# Residue replacements in a minibinder against a ubiquitin-like protease domain protein

Target sequence: MNSQSLCNLACSDSILRSKFGGVYASDELPRTLTGYSCFIVNLDSRAKPGSHWVALAFRNNTCFYFCSFASVPKKGKILNFIKQNSQKLMWNKCRYQSATSFTCGQFCLHFLYKFVRKQTLSPLDSNNIAFNEKFIQRL

Starting binder sequence: MSDEEVIKFLERLAKKYGLDPEFAKKKIEEFKKAKSPRKKRKVVKNFLIAIYELGYDPSPEDFKFMYNYMSGFPEELEDEEDDEFGLINLN

Predicted starting complex, target first:
């Protein structure tokens, strides 16, 4: 899913739209949150074709970093943005995406949708990747 | 959504998608006996899984019902699930 589609889908939800700060390459993040709390970021810089989307959500001086592969933020510009704008980092410990699929953007949107509603990642299930893939494409 | 409405919906799903009658009967009994909202949501999730395993996609209306029920309302959620997130102090 490309950045324009991610923006359009995030803005289609009235609750997420008001909290959504945009979609960025890793090196295009603003210095501050600028009044927003939800972001989608590519792990690649703007000079590269893009590889993987992650979501950042901020609440109560805490950043929630969501990666459908359960990777932590690496040293670099994304982690610097997190440190500049929060005191604690939460990250999902469980993988939800197949290694061979390209559904990471959809997983990020689902996470942000649930985050702004203070809901869990239900019905996603780290023990049923095939279900997650089928479910997330339906969203 | 009342439990009765959910039970009638699950019965309709079983007929509509041709789910195994024994599976449907057992899962509906689990729903009726469940003591927590989490267990009730798991029953609905199992119906969705069963539909997918038969090779069907549920109708948009059926999917929306199941999704909304499985998401729950914030005040209905219990905090007894395993923590899905790890914590790191950035200081």
């Amino acid at each position: 899913m490309n950045s324009q589609s991610l923006c359009n889908l995030a803005c289609s939800d009235s609750i997420l739209r008001s909290k959504f700060g945009g979609v960025y390459a890793s090196d295009e993040l603003p210095r501050t949150l600028t009044g927003y709390s939800c972001f989608i970021v590519n792990l690649d810089s703007r000079a590269k074709p893009g590889s993987h989307w992650v979501a950042l959500a901020f609440r109560n001086n805490t950043c929630f970093y969501f990666c459908s592969f359960a990777s932590v933020p690496k040293k670099g510009k994304i982690l610097n943005f997190i440190k500049q704008n929060s005191q604690k980092l939460m990250w999902n410990k469980c993988r939800y995406q197949s290694a061979t699929s390209f559904t990471c953007g959809q997983f990020c949107l689902h996470f942000l949708y649930k985050f702004v509603r203070k809901q869990t990642l239900s019905p996603l299930d780290s023990n049923n990747i095939a279900f997650n893939e089928k479910f997330i494409q339906r969203l | 959504m009342s439990d009765e409405e959910v039970i009638k919906f699950l019965e309709r799903l079983a007929k509509k998608y041709g789910l195994d009658p024994e599976f449907a009967k057992k899962k509906i009994e689990e729903f009726k006996k469940a003591k927590s909202p989490r267990k009730k949501r798991k029953v609905v999730k199992n119906f969705l899984i069963a539909i997918y395993e038969l090779g069907y996609d549920p109708s948009p209306e059926d999917f929306k019902f199941m999704y909304n029920y499985m998401s729950g309302f914030p005040e209905e959620l219990e905090d007894e699930e395993d923590d899905e997130f790890g914590l790191i102090n950035l200081n």

The target is a ubiquitin-like protease family profile domain-containing protein from Araneoidea, possibly just one domain of it. The 91-residue binder meets it in two areas. Binder helices 3 and 4 cover a hydrophobic patch around target P123, F131, F135 and L139, bordered by charged D125, K134 and R138. The binder's tail forms a strand that pairs with the target strand around L89 to W91.

All structures and binding effects here are computational estimates that only experiments could confirm. Each trial is compared with the parent sequence, meaning the best design so far.

## Trial 1: P60I and F63L

In binder helix 4, P60 grazes target R138, while F63 rests against F135, R138 and L139. Predicted binding is weaker with these replacements. The complex cannot be modelled reliably, so lost aromatic packing is only a guess, and neither replacement can be singled out.

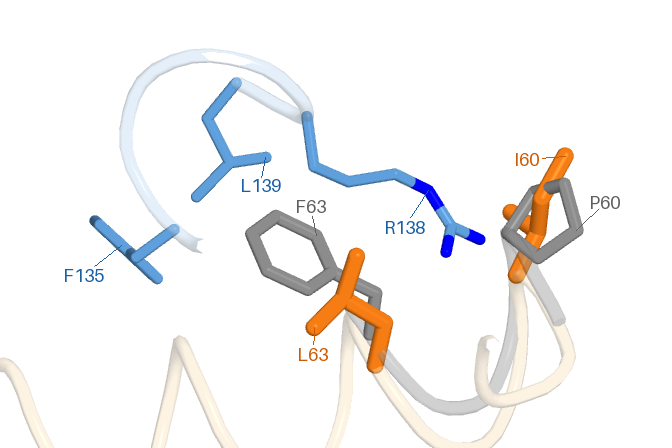
P60I and F63L near target F135, R138 and L139, with old side chains gray, new ones orange and target residues blue. In every panel, a dashed line is a polar contact in that particular model; the text goes by what most predictions agree on, which may be fewer bonds.

## Trial 2: K45M

Binder K45, in helix 3, forms a salt bridge with target D125, hydrogen-bonds to the P123 backbone and lies against P123, D125 and F131. The modelled interaction gets weaker. No dependable structure emerges, but a long nonpolar side chain may be unwelcome beside D125.

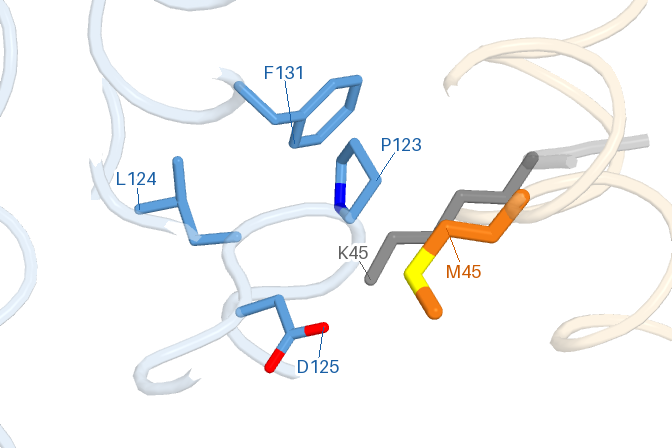
K45M beside target P123, D125 and F131.

## Trial 3: Y52D and L90W

Binder Y52 in helix 3 contacts target F131 and K134, while L90 in the tail nestles among target I82, K83 and Q87 to L89. Together the replacements give weaker predicted binding. The binder's placement is uncertain: aspartate may sacrifice hydrophobic contact, tryptophan may be too bulky, or both.

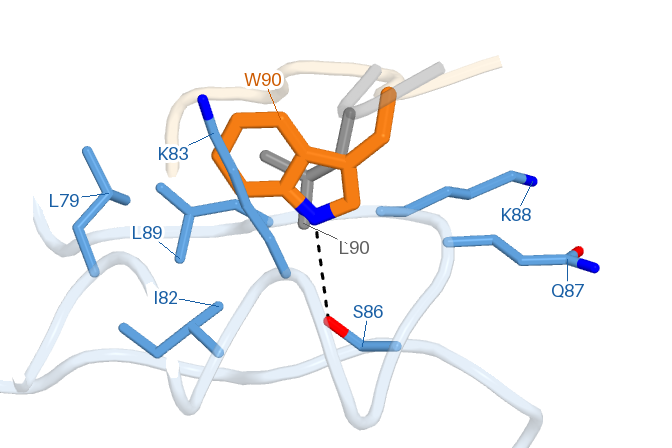
L90W among target I82, K83, Q87, K88 and L89.

## Trial 4: F85W

On the binder strand, F85 sits against target F64, M90, W91, N92 and F111. Predicted binding is stronger with tryptophan, and F85W joins the parent sequence. W85 has the same neighbours, so the gain probably comes from a larger ring covering this mostly hydrophobic surface more fully.

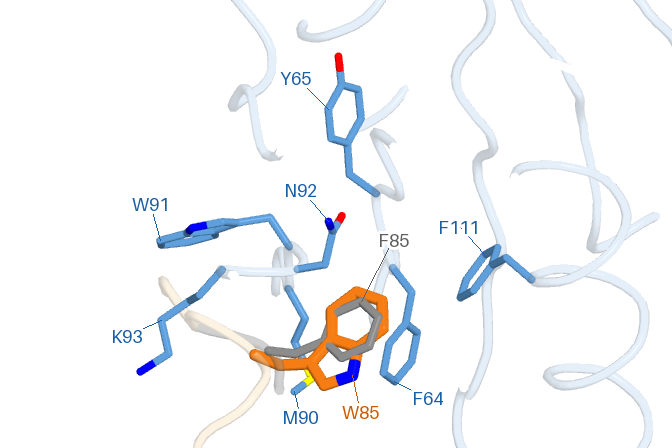
F85W with target F64, M90, W91, N92 and F111.

## Trial 5: Y52F and P60D

Binder Y52 lies against target F131 and K134, and P60 makes only glancing contact with R138. The modelled interaction gets much stronger, and both replacements are carried forward.

F52 keeps the tyrosine's neighbours and adds target F135, while D60 forms a salt bridge with R138. Removing the hydroxyl may let the ring settle among the target phenylalanines, and the new carboxylate complements the arginine. Their separate contributions are unknown.

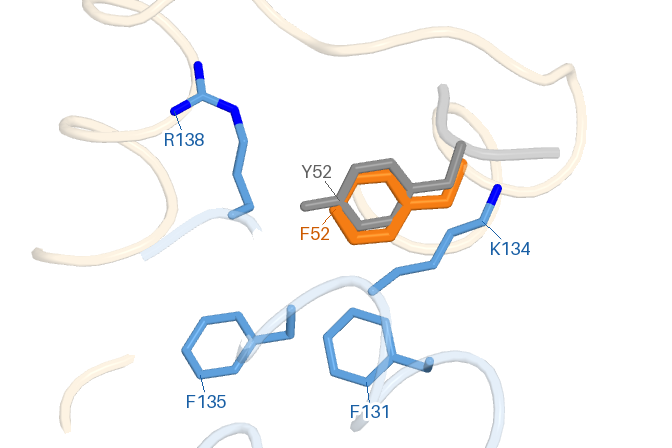
Y52F near target F131, K134, F135 and R138.

## Trial 6: P58D and L87M

Binder loop residue P58 hydrogen-bonds through its backbone to target R138, and strand residue L87 contacts K88 and M90. Predicted binding is much weaker. M87 keeps those neighbours, but D58 hardly reaches R138, and binder K45 loses its hydrogen bond, salt bridge and F131 contact. Losing proline's rigidity may shift the helices, although L87M could also contribute.

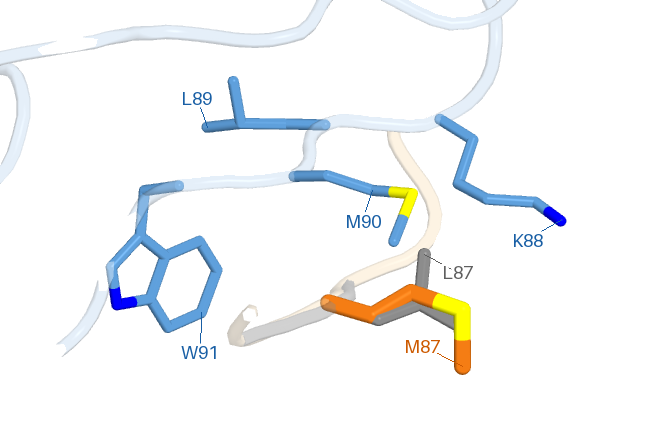
L87M alongside target K88 to W91.

## Trial 7: K45L

In the parent sequence, K45 bonds to target D125 and the P123 backbone while leaning on P123 and F131. With leucine, the modelled interaction gets weaker. L45 retains only the packing, and its nonpolar tip may sit poorly near the charged D125.

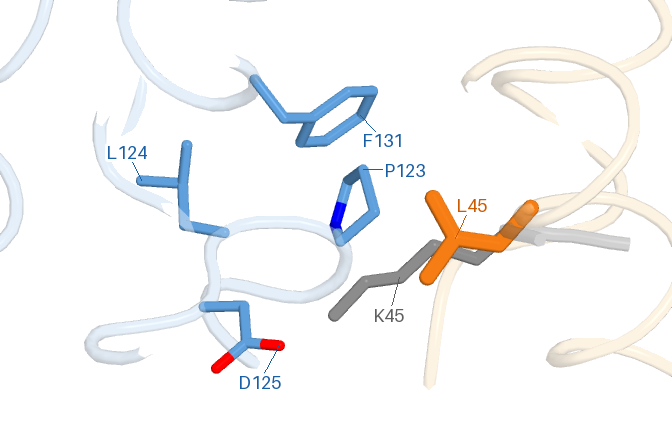
L45 and the lysine it replaces in K45L, with target P123, D125 and F131.

## Trial 8: P58F

This replacement changes only binder P58, whose backbone accepts a hydrogen bond from target R138. Predicted binding is much weaker. There is no trustworthy model of the new contacts, but the result fits a role for proline in shaping the loop between helices 3 and 4.

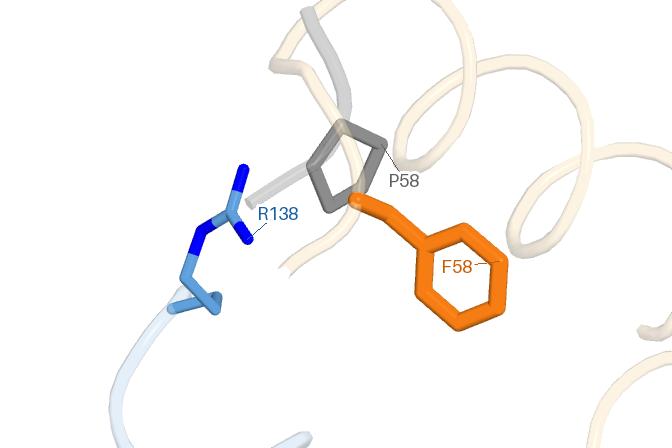
P58F next to target R138.

## Trial 9: F63K

The ring of binder F63 lies against target F135, R138 and L139. With lysine there, the modelled interaction gets far weaker.

K63 finds no stable partner, binder P58 and D60 lose their bonds to R138, and F52 loses K134. New links from binder D79 to target K88 and from D82 to K93 do not compensate. A positive charge probably suits neither the hydrophobic patch nor the nearby arginine.

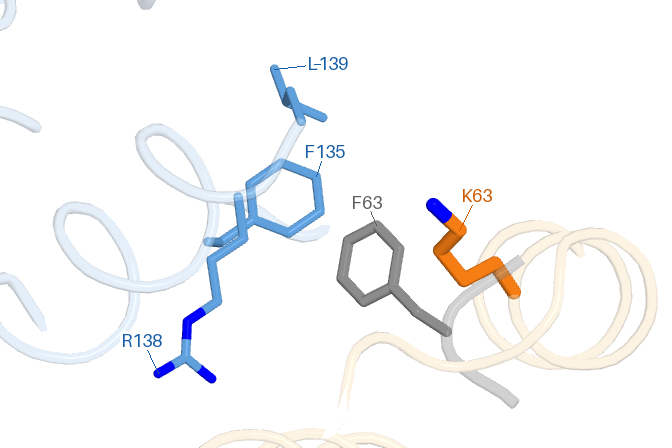
F63K facing target F135, R138 and L139.

## Trial 10: W85N

Binder W85 spans target F64, M90, W91, N92 and F111. Asparagine makes predicted binding weaker. N85 reaches only F64 and M90, suggesting that a small polar side chain leaves too much of this surface uncovered.

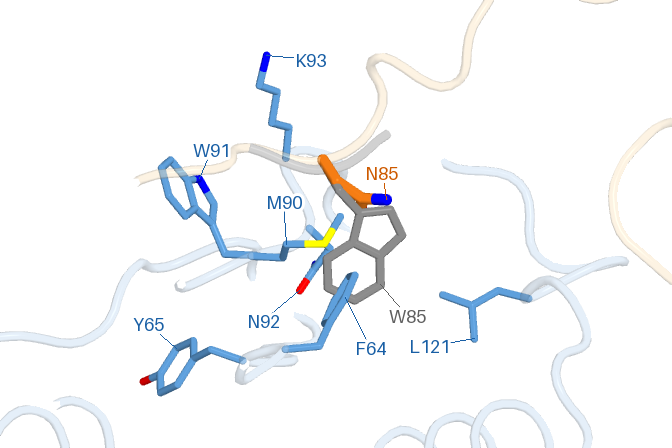
W85N with target F64, M90, W91 and N92.

## Trial 11: K45F

An aromatic ring replaces binder K45, which contacts target P123, D125 and F131. The modelled interaction gets much weaker. The binder cannot be placed with confidence, though a large, rigid, nonpolar group plausibly fits badly at this partly charged edge.

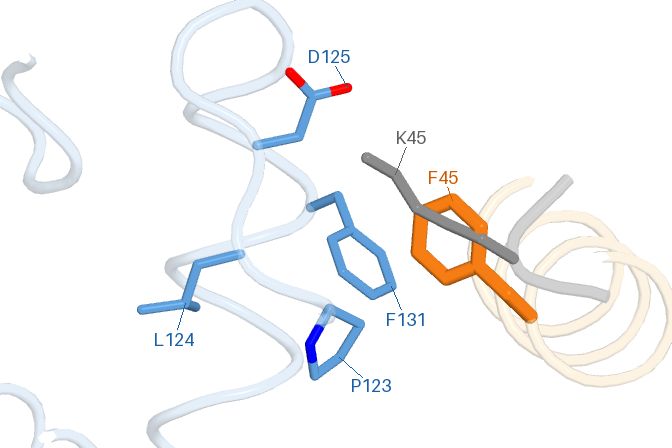
K45F near target P123, L124, D125 and F131.

## Trial 12: Y67E and M70F

In binder helix 4, Y67 contacts target Y113, F135 and L139, while M70 touches P123 and hydrogen-bonds through its backbone to S122. Predicted binding is far weaker for the pair.

E67 loses Y113, and F70 gains F135 but lacks the S122 bond. Binder F52 also loses F135, while binder residues 75 to 77 pick up contacts with target K118 and R59. A charge on the hydrophobic patch or crowding by F70 could be responsible.

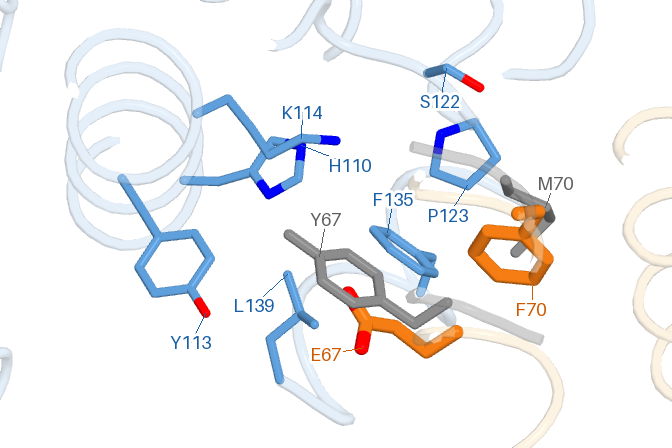
Y67E and M70F among target Y113, S122, P123, F135 and L139.

## Trial 13: I88Y

Binder I88 pairs its backbone with target L89 and rests against L89 and W91. Predicted binding is about the same, so the parent sequence stays. Y88 keeps the backbone bond and W91 but gives up packing with L89. Binder L87 loses target M90, and L90 gains S86. Backbone pairing may matter more here than the exact side chain.

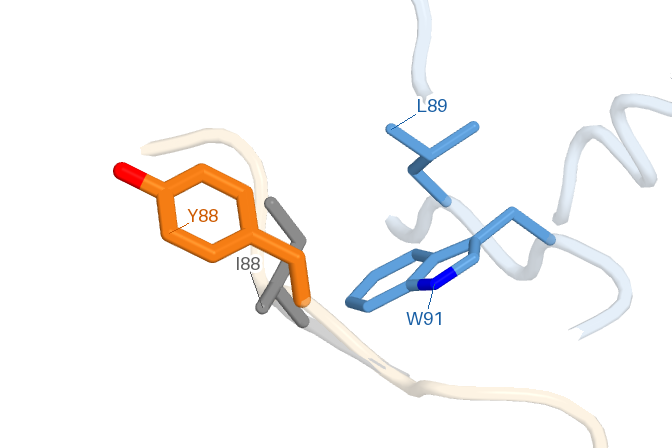
I88Y beside target L89 and W91.

## Trial 14: D60E and G86K

Binder D60 forms a salt bridge with target R138, and G86 pairs with the W91 backbone. The modelled interaction gets weaker. K86 preserves the pairing and adds contact with W91 and K93, whereas E60 only brushes R138. The longer acid may have unsuitable geometry for the bridge, but its effect is not isolated.

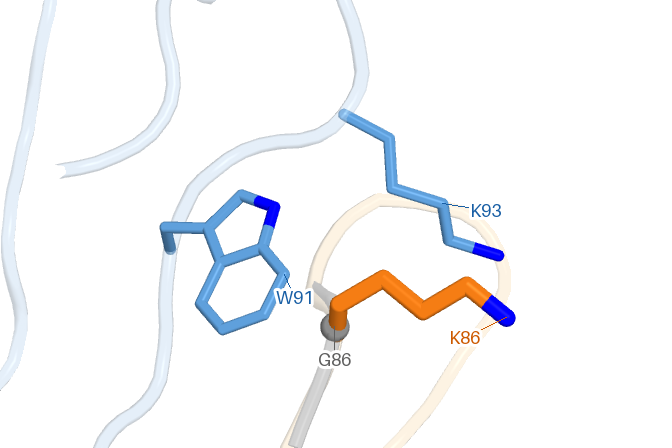
G86K beside target W91 and K93.

## Trial 15: K45V

Valine replaces binder K45, the partner of target P123, D125 and F131. Predicted binding is essentially unchanged, and the parent sequence keeps lysine. V45 touches P123 and F131 without either polar bond, so those bonds appear dispensable. Perhaps valine is short enough to pack without pushing nonpolar bulk toward D125.

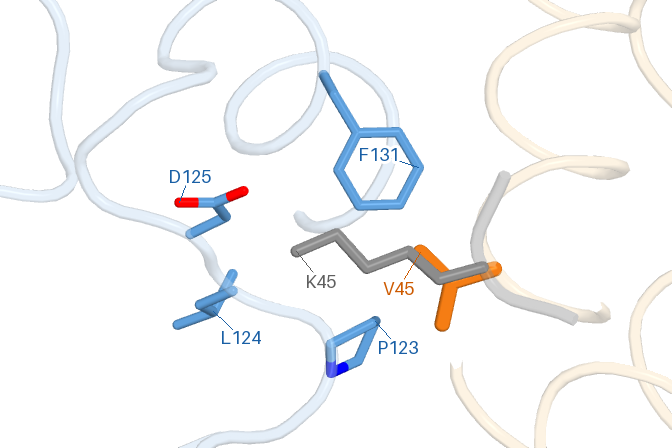
K45V with target P123, D125 and F131.

## Trial 16: W85F

Binder W85, against target F64, M90, W91, N92 and F111, reverts to the starting phenylalanine. The result is weaker predicted binding. F85 keeps these neighbours and even adds L121, so the contacts alone do not explain it. As in trial 4, the larger ring may fit more snugly.

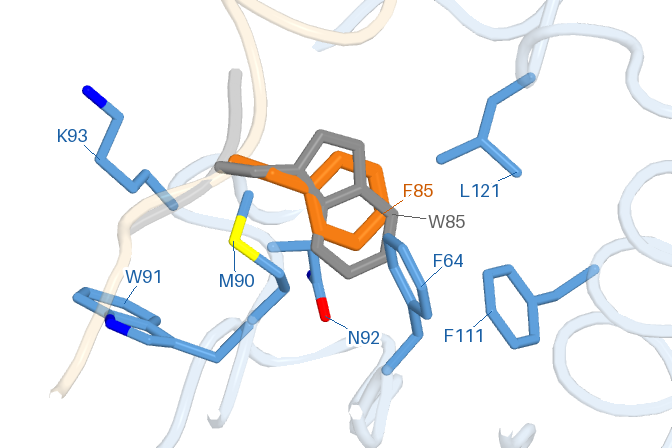
W85F among target F64, M90, W91, F111 and L121.

## Trial 17: K45M

Methionine again replaces binder K45 beside target P123, D125 and F131, now in a parent sequence carrying F52, D60 and W85. The modelled interaction gets weaker. M45 touches P123 and F131 just as valine does, so the difference between them may lie in side-chain length.

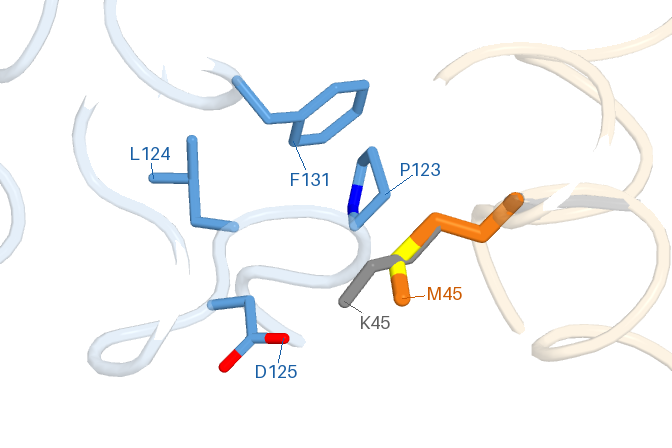
K45M alongside target P123, L124, D125 and F131.

## Trial 18: K45R

Arginine replaces binder K45, which bonds to target D125 and the P123 backbone. The modelled interaction stays about as strong, and lysine is retained. R45 reproduces the lysine's contacts and also lies against D125, so the two positive side chains seem to do the same job.

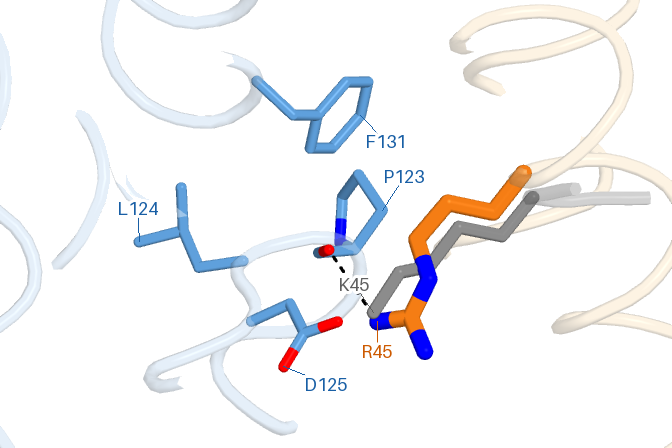
K45R next to target P123, D125 and F131.

## Trial 19: I49T and Y67I

Binder I49 in helix 3 rests on target F131, and Y67 in helix 4 contacts Y113, F135 and L139. Predicted binding is much weaker. T49 only skims N128 and F131, and I67 retains just F135. Reduced hydrophobic coverage is the likely cause, though it cannot be assigned to one replacement.

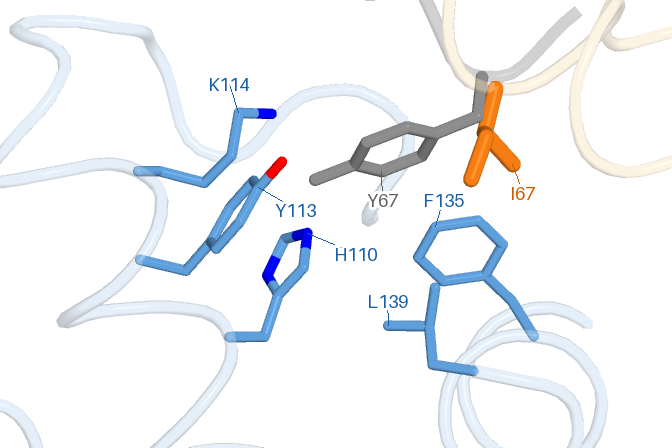
Y67I near target Y113, F135 and L139.

## The best design and what the target wants

The best design carries Y52F, P60D and F85W. Its predicted binding is much stronger than that of the starting binder, and its interface is modelled with confidence.

Final binder sequence: MSDEEVIKFLERLAKKYGLDPEFAKKKIEEFKKAKSPRKKRKVVKNFLIAIFELGYDPSDEDFKFMYNYMSGFPEELEDEEDDEWGLINLN

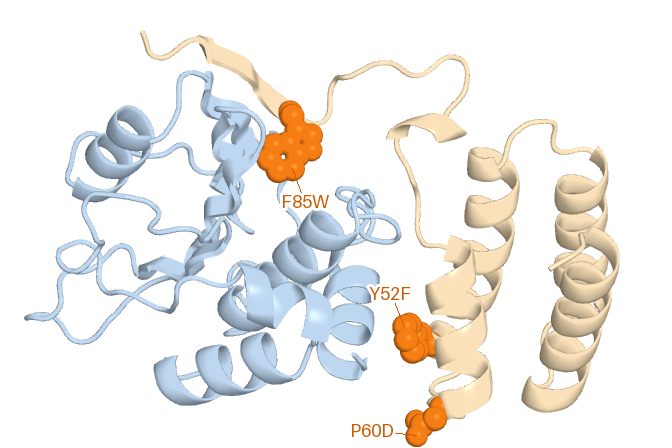
The whole final complex, with the target pale blue, the binder pale orange and the side chains from Y52F, P60D and F85W as orange spheres.

The predictions favor broad hydrophobic coverage of target F131, F135 and L139, supplied by binder L48 and I49 and the aromatic F52, F63 and Y67. Every design with a charged or smaller residue at binder position 52, 63 or 67 fares worse, although only F63K is tested alone.

Around target R138, they favor proline at binder position 58 and aspartate at 60, with binder D57 also forming a salt bridge in the final model. Binder position 45 accepts lysine, arginine or the small valine, while the larger nonpolar leucine, methionine and especially phenylalanine are best avoided.

Along the target strand, the favored design keeps backbone pairing through binder E84, G86, I88 and L90, and position 88 tolerates tyrosine. Binder position 85 calls for a large aromatic side chain, with tryptophan predicted to bind more strongly than phenylalanine or asparagine.